Nanobody substitutions against a GNAT family N-acetyltransferase

Target, a GNAT family N-acetyltransferase from Actinomycetes: MRELRPQLASEQEFVQQVDRRQRPAGYRLIASMGEESAPALAVAGFRVGENLAWGHHLYIDDLSTVASARQQGHARALLNWLHDEADRLGCRQVHLDSGVGTNRTSAHRLYLNSGYHISSHHFSRGL

Starting nanobody, numbered sequentially along the chain: QVQLQESGGGLVQAGGSLRLSCAASGNERSLLLMGWYRQAPGKEREFVAAIVINGLTAYADSVKGRFTISRDNAKNTVYLQMNSLKPEDTAVYYCASLMTDYWGQGTQVTVSS

The predicted pose of the binder on its target:
Amino acid sequence: MRELRPQLASEQEFVQQVDRRQRPAGYRLIASMGEESAPALAVAGFRVGENLAWGHHLYIDDLSTVASARQQGHARALLNWLHDEADRLGCRQVHLDSGVGTNRTSAHRLYLNSGYHISSHHFSRGL
Amino acid sequence: QVQLQESGGGLVQAGGSLRLSCAASGNERSLLLMGWYRQAPGKEREFVAAIVINGLTAYADSVKGRFTISRDNAKNTVYLQMNSLKPEDTAVYYCASLMTDYWGQGTQVTVSS
């Protein structure tokens, strides 16, 4: 359970790290794709970081899918992988921000059902 | 800011081929997952193909085996090679940066029977 062991094969989903370039902020990219007829590609970008508020943590910057109704399963597979990776790396927390609005309801449901809770408001200011 | 510039559309007979290009500029995040979508008159925009920066691809079932998405990372350009075109492929084709949700203006592809 602590290793990313890959519920991948049992669910006909495949999660892999697809960008091996080291980035200044440590950004990493993973993808999940199906083996069936429907197009099924989901991609997540994340960073592992340290700050005073969260300690050692994993932050999910991006999560996007390009496929059919099975997109929810691929997004969940990516989240499961990210949670396992966070555990492997000794992270104490996993964080993300999601926009608001009715077009985000499905994503918000996924996050809440995956054990996330709403912990803060995001504020931004243009310069 | 992301800028996407599509080219290569046009009129072609059924069975023919076209190659679409999408020149992209912007930050590195905008290039991680690029895709092609299309919209025929009176229909919703639909997925055609996508490519990850490392070359991993996905296709809609309706185009598998006929269309090939590729990229040239040195030129920040994504291509859609469309072979064995059918009248049903007639649509405006949009290039997209899927991580940033930015879209090009579209290029018309018309396949005559």

All structures and effects on binding here are computed, not measured, and reflect how a structure prediction model rated the interface.

1. The binder's CDR2 residues Thr57 and Tyr59 only graze target Met33 and Pro39, respectively. What does Thr57Ala/Tyr59Ile do?

Result: The variant comes out ahead in the prediction and becomes the incumbent. Both new residues graze the same partners, so the contacts explain neither the gain nor which substitution supplies it.

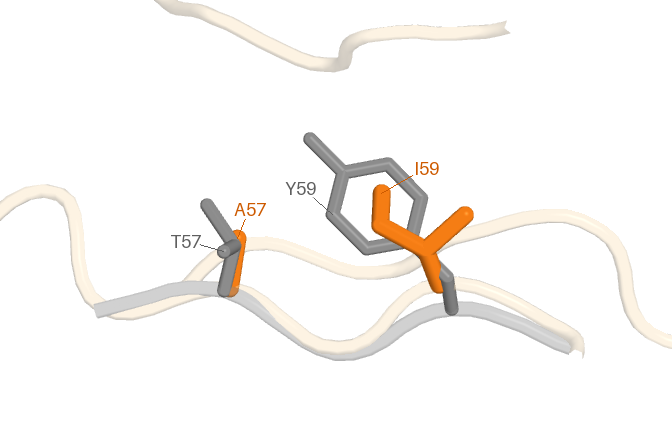
Thr57Ala/Tyr59Ile, with no target residue near enough to draw; in close-ups, old side chains are gray, new ones orange and target residues blue. Here and below, any dashes link polar atoms that lie close in one sampled model; the text goes by what most predictions agree on, which may be fewer bonds.

2. Binder Val52, in CDR2, rests against target Val18 and Leu41. How does Val52Phe fare?

Result: It is expected to reduce affinity sharply, and the incumbent stays. The model cannot place this variant reliably. A phenyl ring is probably too large for the space valine occupies.

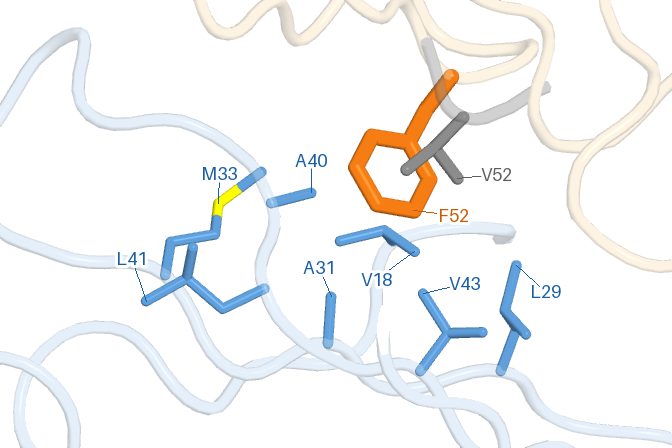
Val52Phe beside target Val18, Leu41 and neighbors.

3. Binder Arg29 (CDR1) forms a salt bridge with target Asp62, binder Leu56 (CDR2) contacts target Met33 and Leu41, and binder Met99 (CDR3) contacts target Val43 and Asp62. What follows from Arg29Lys/Leu56Lys/Met99His?

Result: The variant is far inferior by the score and is dropped. No dependable binding arrangement emerges. Putting polar groups at two largely hydrophobic contacts could be costly, as could altering the salt bridge, but this variant cannot separate the causes.

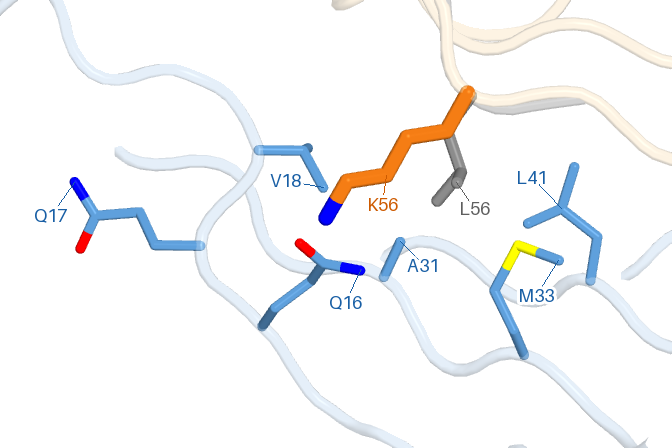
Leu56Lys near target Met33 and Leu41, with the variant laid onto the earlier design's pose.

4. Binder Leu98, in CDR3, hydrogen-bonds through its backbone to target Ser64. What is the effect of Leu98Tyr?

Result: It is predicted to be very harmful and is not kept. The variant's position on the target becomes uncertain. Tyrosine has the same backbone groups, so the trouble may be a bulky ring that crowds the site or displaces the loop.

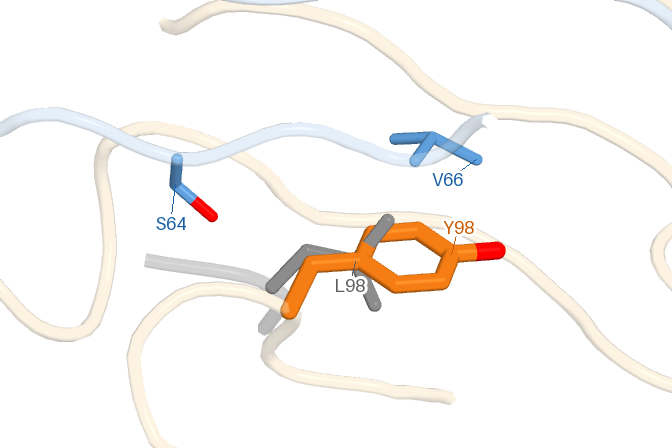
Leu98Tyr beside target Ser64 and Val66.

5. Binder Glu28, in CDR1, forms salt bridges with target Arg21 and Arg23. Binder Ile59 skims target Pro39, and binder Met99 lies against target Val43 and Asp62. How does Glu28Asp/Ile59Tyr/Met99Phe compare with the incumbent?

Result: It is expected to enhance affinity, and all three substitutions carry forward. Phe99 spreads across target Leu29, Val43, Ala44, Asp62 and Ser64, while Asp28 only brushes target Arg23 and the restored Tyr59 still skims Pro39. Binder Val52 loses its contact with target Leu41, and binder Leu98 its bond to Ser64. A flat ring covering more of the target's strands could outweigh these losses, although Met99Phe is not tested alone.

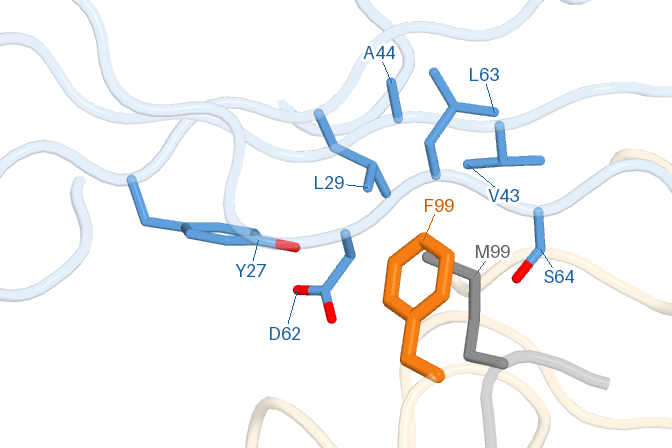
Met99Phe among target Leu29, Val43, Ala44, Asp62 and Ser64.

6. Binder Asp28 lightly touches target Arg23. In CDR2, Asn54 sits against target Val18 and hydrogen-bonds to its backbone, while Ala57 has no consistent partner. What happens with Asp28Phe/Asn54Asp/Ala57Thr?

Result: The variant comes out behind in the prediction and is set aside. Phe28 grazes target Gln22, and Thr57 grazes target Met33. Asp54 trades Val18 for a salt bridge and backbone hydrogen bond with target Arg20, plus a hydrogen bond to Gln22. Binder Tyr37 also gains a bond to the backbone of target Val66. These additions may fail to repay the loss of the Val18 bond or of the negative charge at binder position 28.

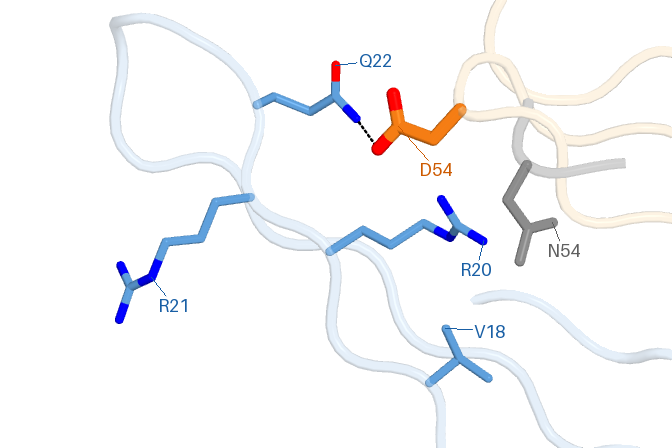
Asn54Asp near target Val18, Arg20, Arg21 and Gln22.

7. Binder Arg29 lies against target Asp62 and pairs with its charge. What does Arg29Lys do by itself?

Result: Predicted affinity falls steeply, so arginine stays. The model finds no convincing complex, even though the positive charge is preserved. Arginine's longer reach and flat guanidinium group, which can donate paired hydrogen bonds to a carboxylate, probably matter. This substitution might also have been enough to sink variant 3.

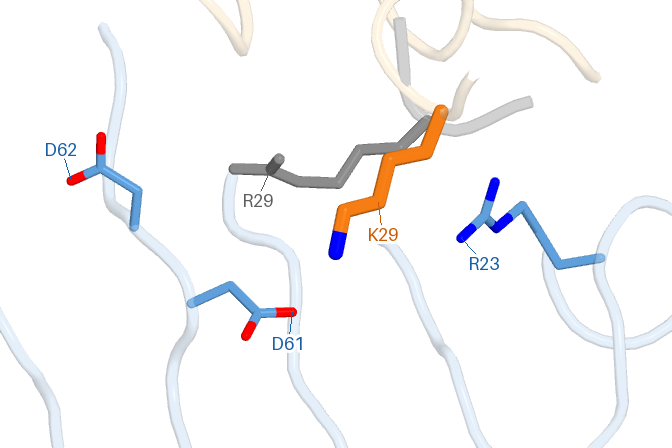
Arg29Lys near target Arg23, Asp61 and Asp62.

8. Binder Asp28 makes only a glancing contact with target Arg23. How does Asp28Arg fare?

Result: It is inferior by the score, and aspartate is retained. Arg28 finds no lasting partner, and binder Ala50 loses its packing against target Val66. The nearby target loop is rich in arginine, so it plausibly favors an acid and repels another positive charge.

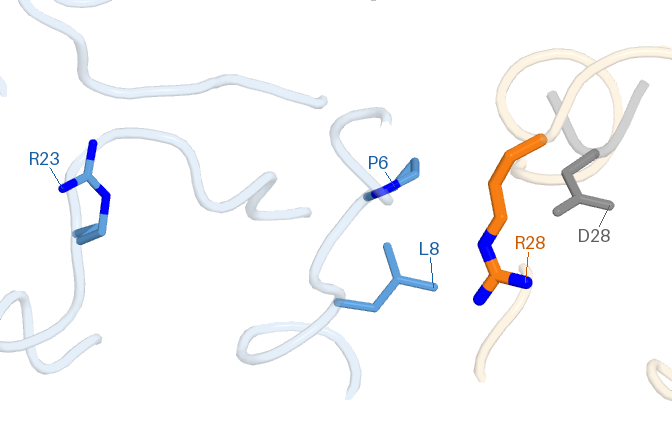
Asp28Arg with target Pro6, Leu8 and Arg23.

9. In the binder's CDR2, Ile53 contacts target Asp19, and Asn54 bonds to the backbone of target Val18. What comes of Ile53Trp/Asn54Asp?

Result: The pair is predicted to be strongly harmful and is discarded. No trustworthy pose is obtained. Tryptophan may be too bulky beside this target loop, and aspartate lacks asparagine's hydrogen-bond-donating amide. Either or both could be responsible.

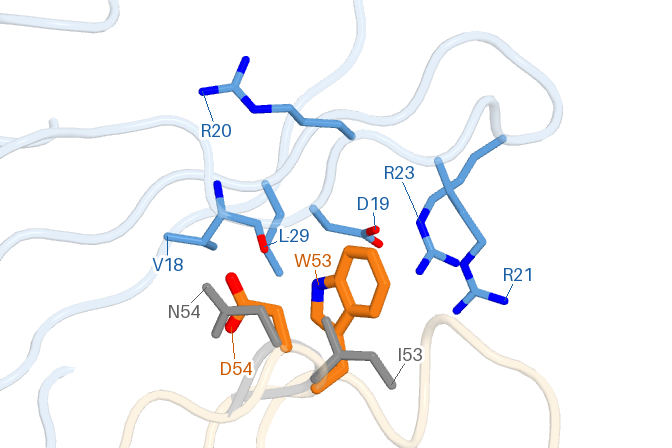
Ile53Trp/Asn54Asp near target Val18, Asp19 and Arg20, with the variant laid onto the earlier design's pose.

10. Binder Leu33, in CDR1, nestles against target Val43. What is the effect of Leu33Phe?

Result: This variant is superior by the score and takes over as the incumbent. Phe33 keeps Val43 and also reaches target Leu41, Ser64 and Val66, while binder Leu98 regains its backbone bond to Ser64. The ring appears to fill a mostly hydrophobic patch that leucine only partly covers, and may steady the neighboring CDR3.

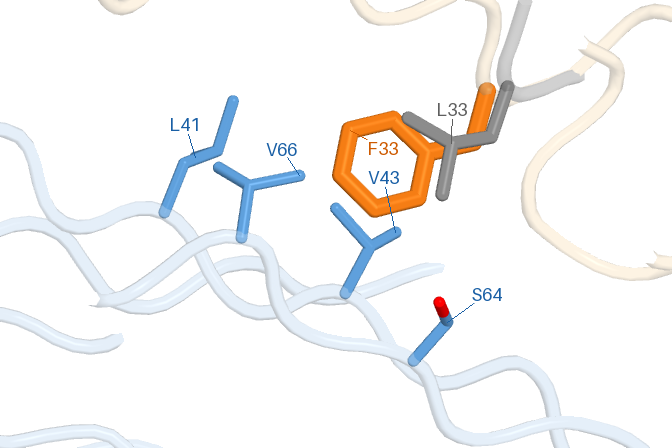
Leu33Phe among target Leu41, Val43, Ser64 and Val66.

11. Binder Phe33 covers target Leu41, Val43, Ser64 and Val66, and binder Asn54 bonds to the backbone of target Val18. How does Phe33Leu/Asn54Asp compare?

Result: It comes out far behind in the prediction, leaving the incumbent unchanged. Leu33 reaches only Val43, and binder Leu98 again loses its bond to Ser64. Asp54 still touches Val18 but makes no hydrogen bond to it. Undoing the gain of variant 10 probably explains part of the drop, and losing the amide may add to it.

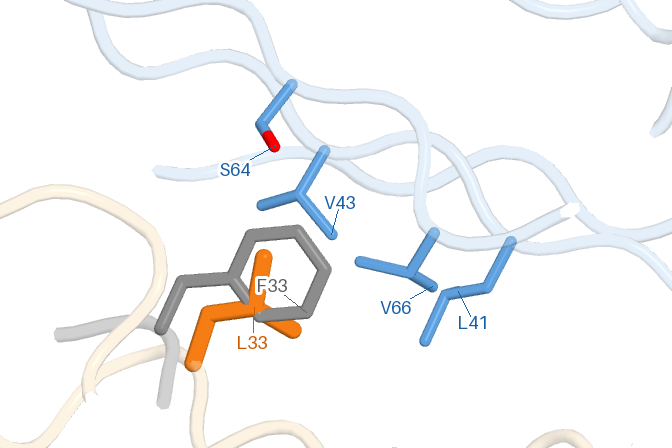
Phe33Leu among target Leu41, Val43, Ser64 and Val66.

12. In the binder's CDR3, Leu98 makes its backbone bond to target Ser64, and Phe99 contacts target Leu29, Val43, Ala44, Asp62, Leu63 and Ser64. What does Leu98Tyr/Phe99Pro do?

Result: A large reduction in affinity is expected, and neither substitution is kept. The model settles on no reliable placement. Leu98Tyr already fares poorly alone, so proline's share is unknown, though it would remove the aromatic surface and constrain the backbone.

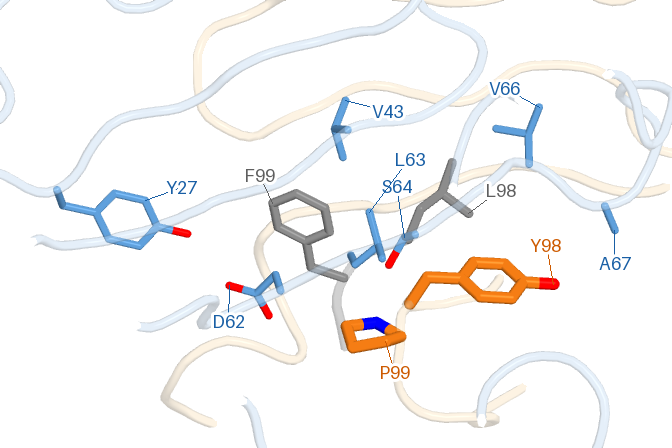
Leu98Tyr/Phe99Pro near target Val43, Asp62, Leu63 and Ser64.

13. Binder Leu32, in CDR1, leans on target Tyr27 and Leu29. Binder Ile53 contacts target Asp19, and binder Tyr59 brushes target Pro39. What follows from Leu32Pro/Ile53Val/Tyr59Val?

Result: The combination is predicted to be very harmful and is rejected. The binder shifts, and none of the new residues holds a stable contact. Binder Arg29 loses target Asp62, and binder Asn54 loses its bond to target Val18. Proline may distort CDR1 while the smaller side chains give up packing, but no single substitution can be blamed.

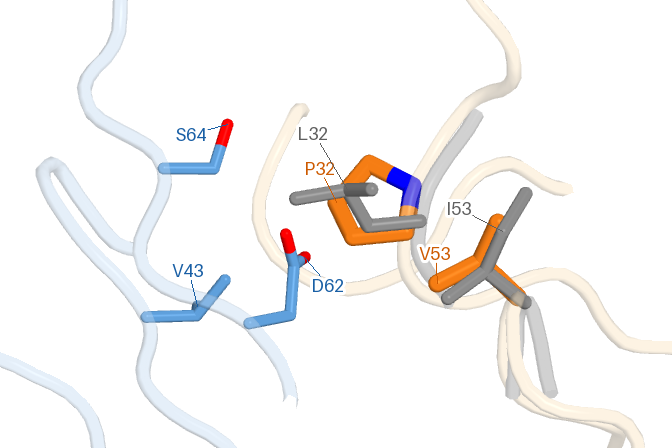
Leu32Pro/Ile53Val with target Val43, Asp62 and Ser64, the old binder laid onto the new pose.

14. Binder Ala50, in CDR2, is in faint contact with target Leu41 and Val66. How does Ala50Ile fare?

Result: It is much inferior by the score, so alanine remains. The variant cannot be positioned with confidence. Despite the hydrophobic neighbors, there is probably too little room for a branched side chain, particularly with binder Phe33 touching the same target residues.

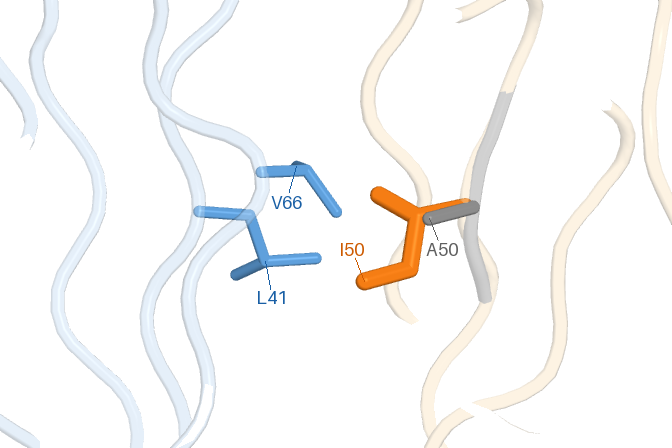
Ala50Ile beside target Leu41 and Val66, with the variant laid onto the earlier design's pose.

15. Binder Phe33 lies over target Leu41, Val43, Ser64 and Val66, and binder Ile53 meets target Asp19. What happens with Phe33Glu/Ile53Leu?

Result: The variant lands well behind in the prediction and is not adopted. Its binding arrangement is unresolved. Burying a carboxylate on a mostly nonpolar patch is a plausible cause, but the milder Ile53Leu may contribute too.

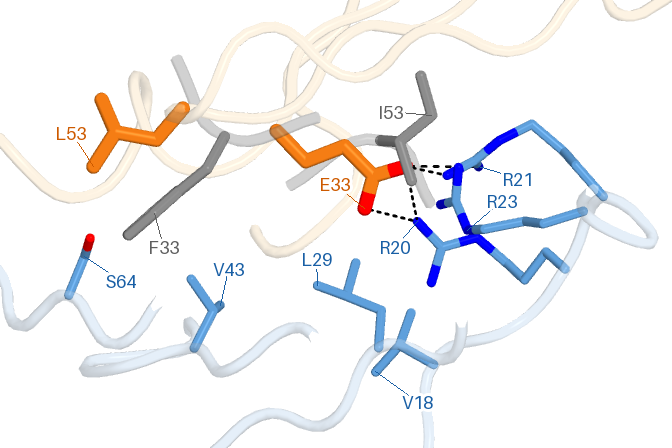
Phe33Glu/Ile53Leu with target Val18, Leu29, Val43, Ser64 and neighbors.

16. Binder Phe99 spans target Leu29, Val43, Ala44, Asp62, Leu63 and Ser64. What is the effect of Phe99Asp?

Result: It is expected to reduce affinity greatly, and phenylalanine stays. No credible complex is predicted. Aspartate gives up the broad nonpolar surface and would bring a negative charge close to target Asp62, both likely penalties.

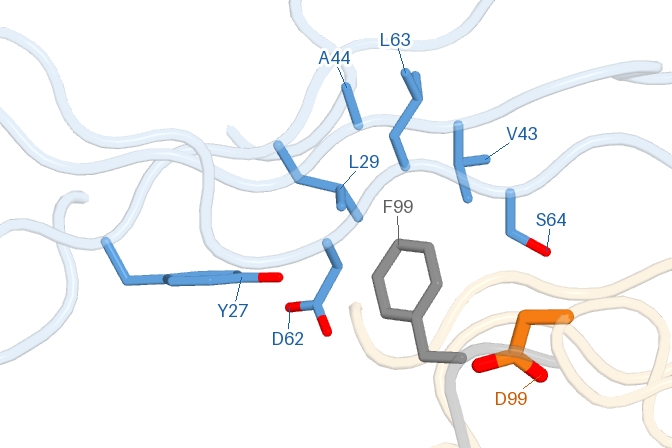
Phe99Asp among target Leu29, Val43, Asp62, Ser64 and neighbors.

The best design overall is variant 10, which carries Glu28Asp/Leu33Phe/Thr57Ala/Met99Phe relative to the start. It comes out far ahead of the starting nanobody in the prediction, though its modelled interface is only moderately confident.

Final nanobody: QVQLQESGGGLVQAGGSLRLSCAASGNDRSLLFMGWYRQAPGKEREFVAAIVINGLAAYADSVKGRFTISRDNAKNTVYLQMNSLKPEDTAVYYCASLFTDYWGQGTQVTVSS

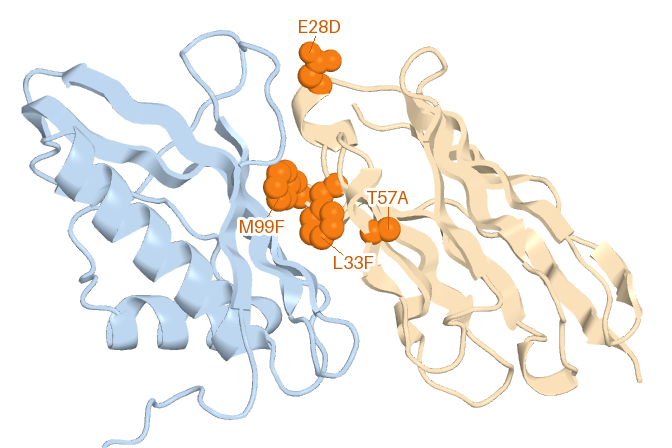
The final complex, with the target pale blue, the binder pale orange and side chains that differ from the start as orange spheres.

Against this target, the predictions favor broad hydrophobic cover of the strands around its Leu29, Leu41, Val43 and Ser64. Phenylalanines at binder positions 33 and 99 provide it, with the clearest evidence at 33. Binder Leu32, Phe47, Leu56 and Ala58 add surrounding packing.

Among polar contacts, the predictions favor arginine at binder position 29, paired with target Asp62, and an acid at 28, where aspartate forms a salt bridge with target Arg21 in the final model. They also lean toward binder Asn54 for its bond to the backbone of target Val18, although aspartate there is only tried alongside other substitutions.

The predictions disfavor extra bulk at binder Ala50, Val52 and Leu98, lysine at 29, arginine at 28 and aspartate at 99. Glutamate at 33 and proline at 32 or 99 are also suspect, on evidence from combined substitutions only.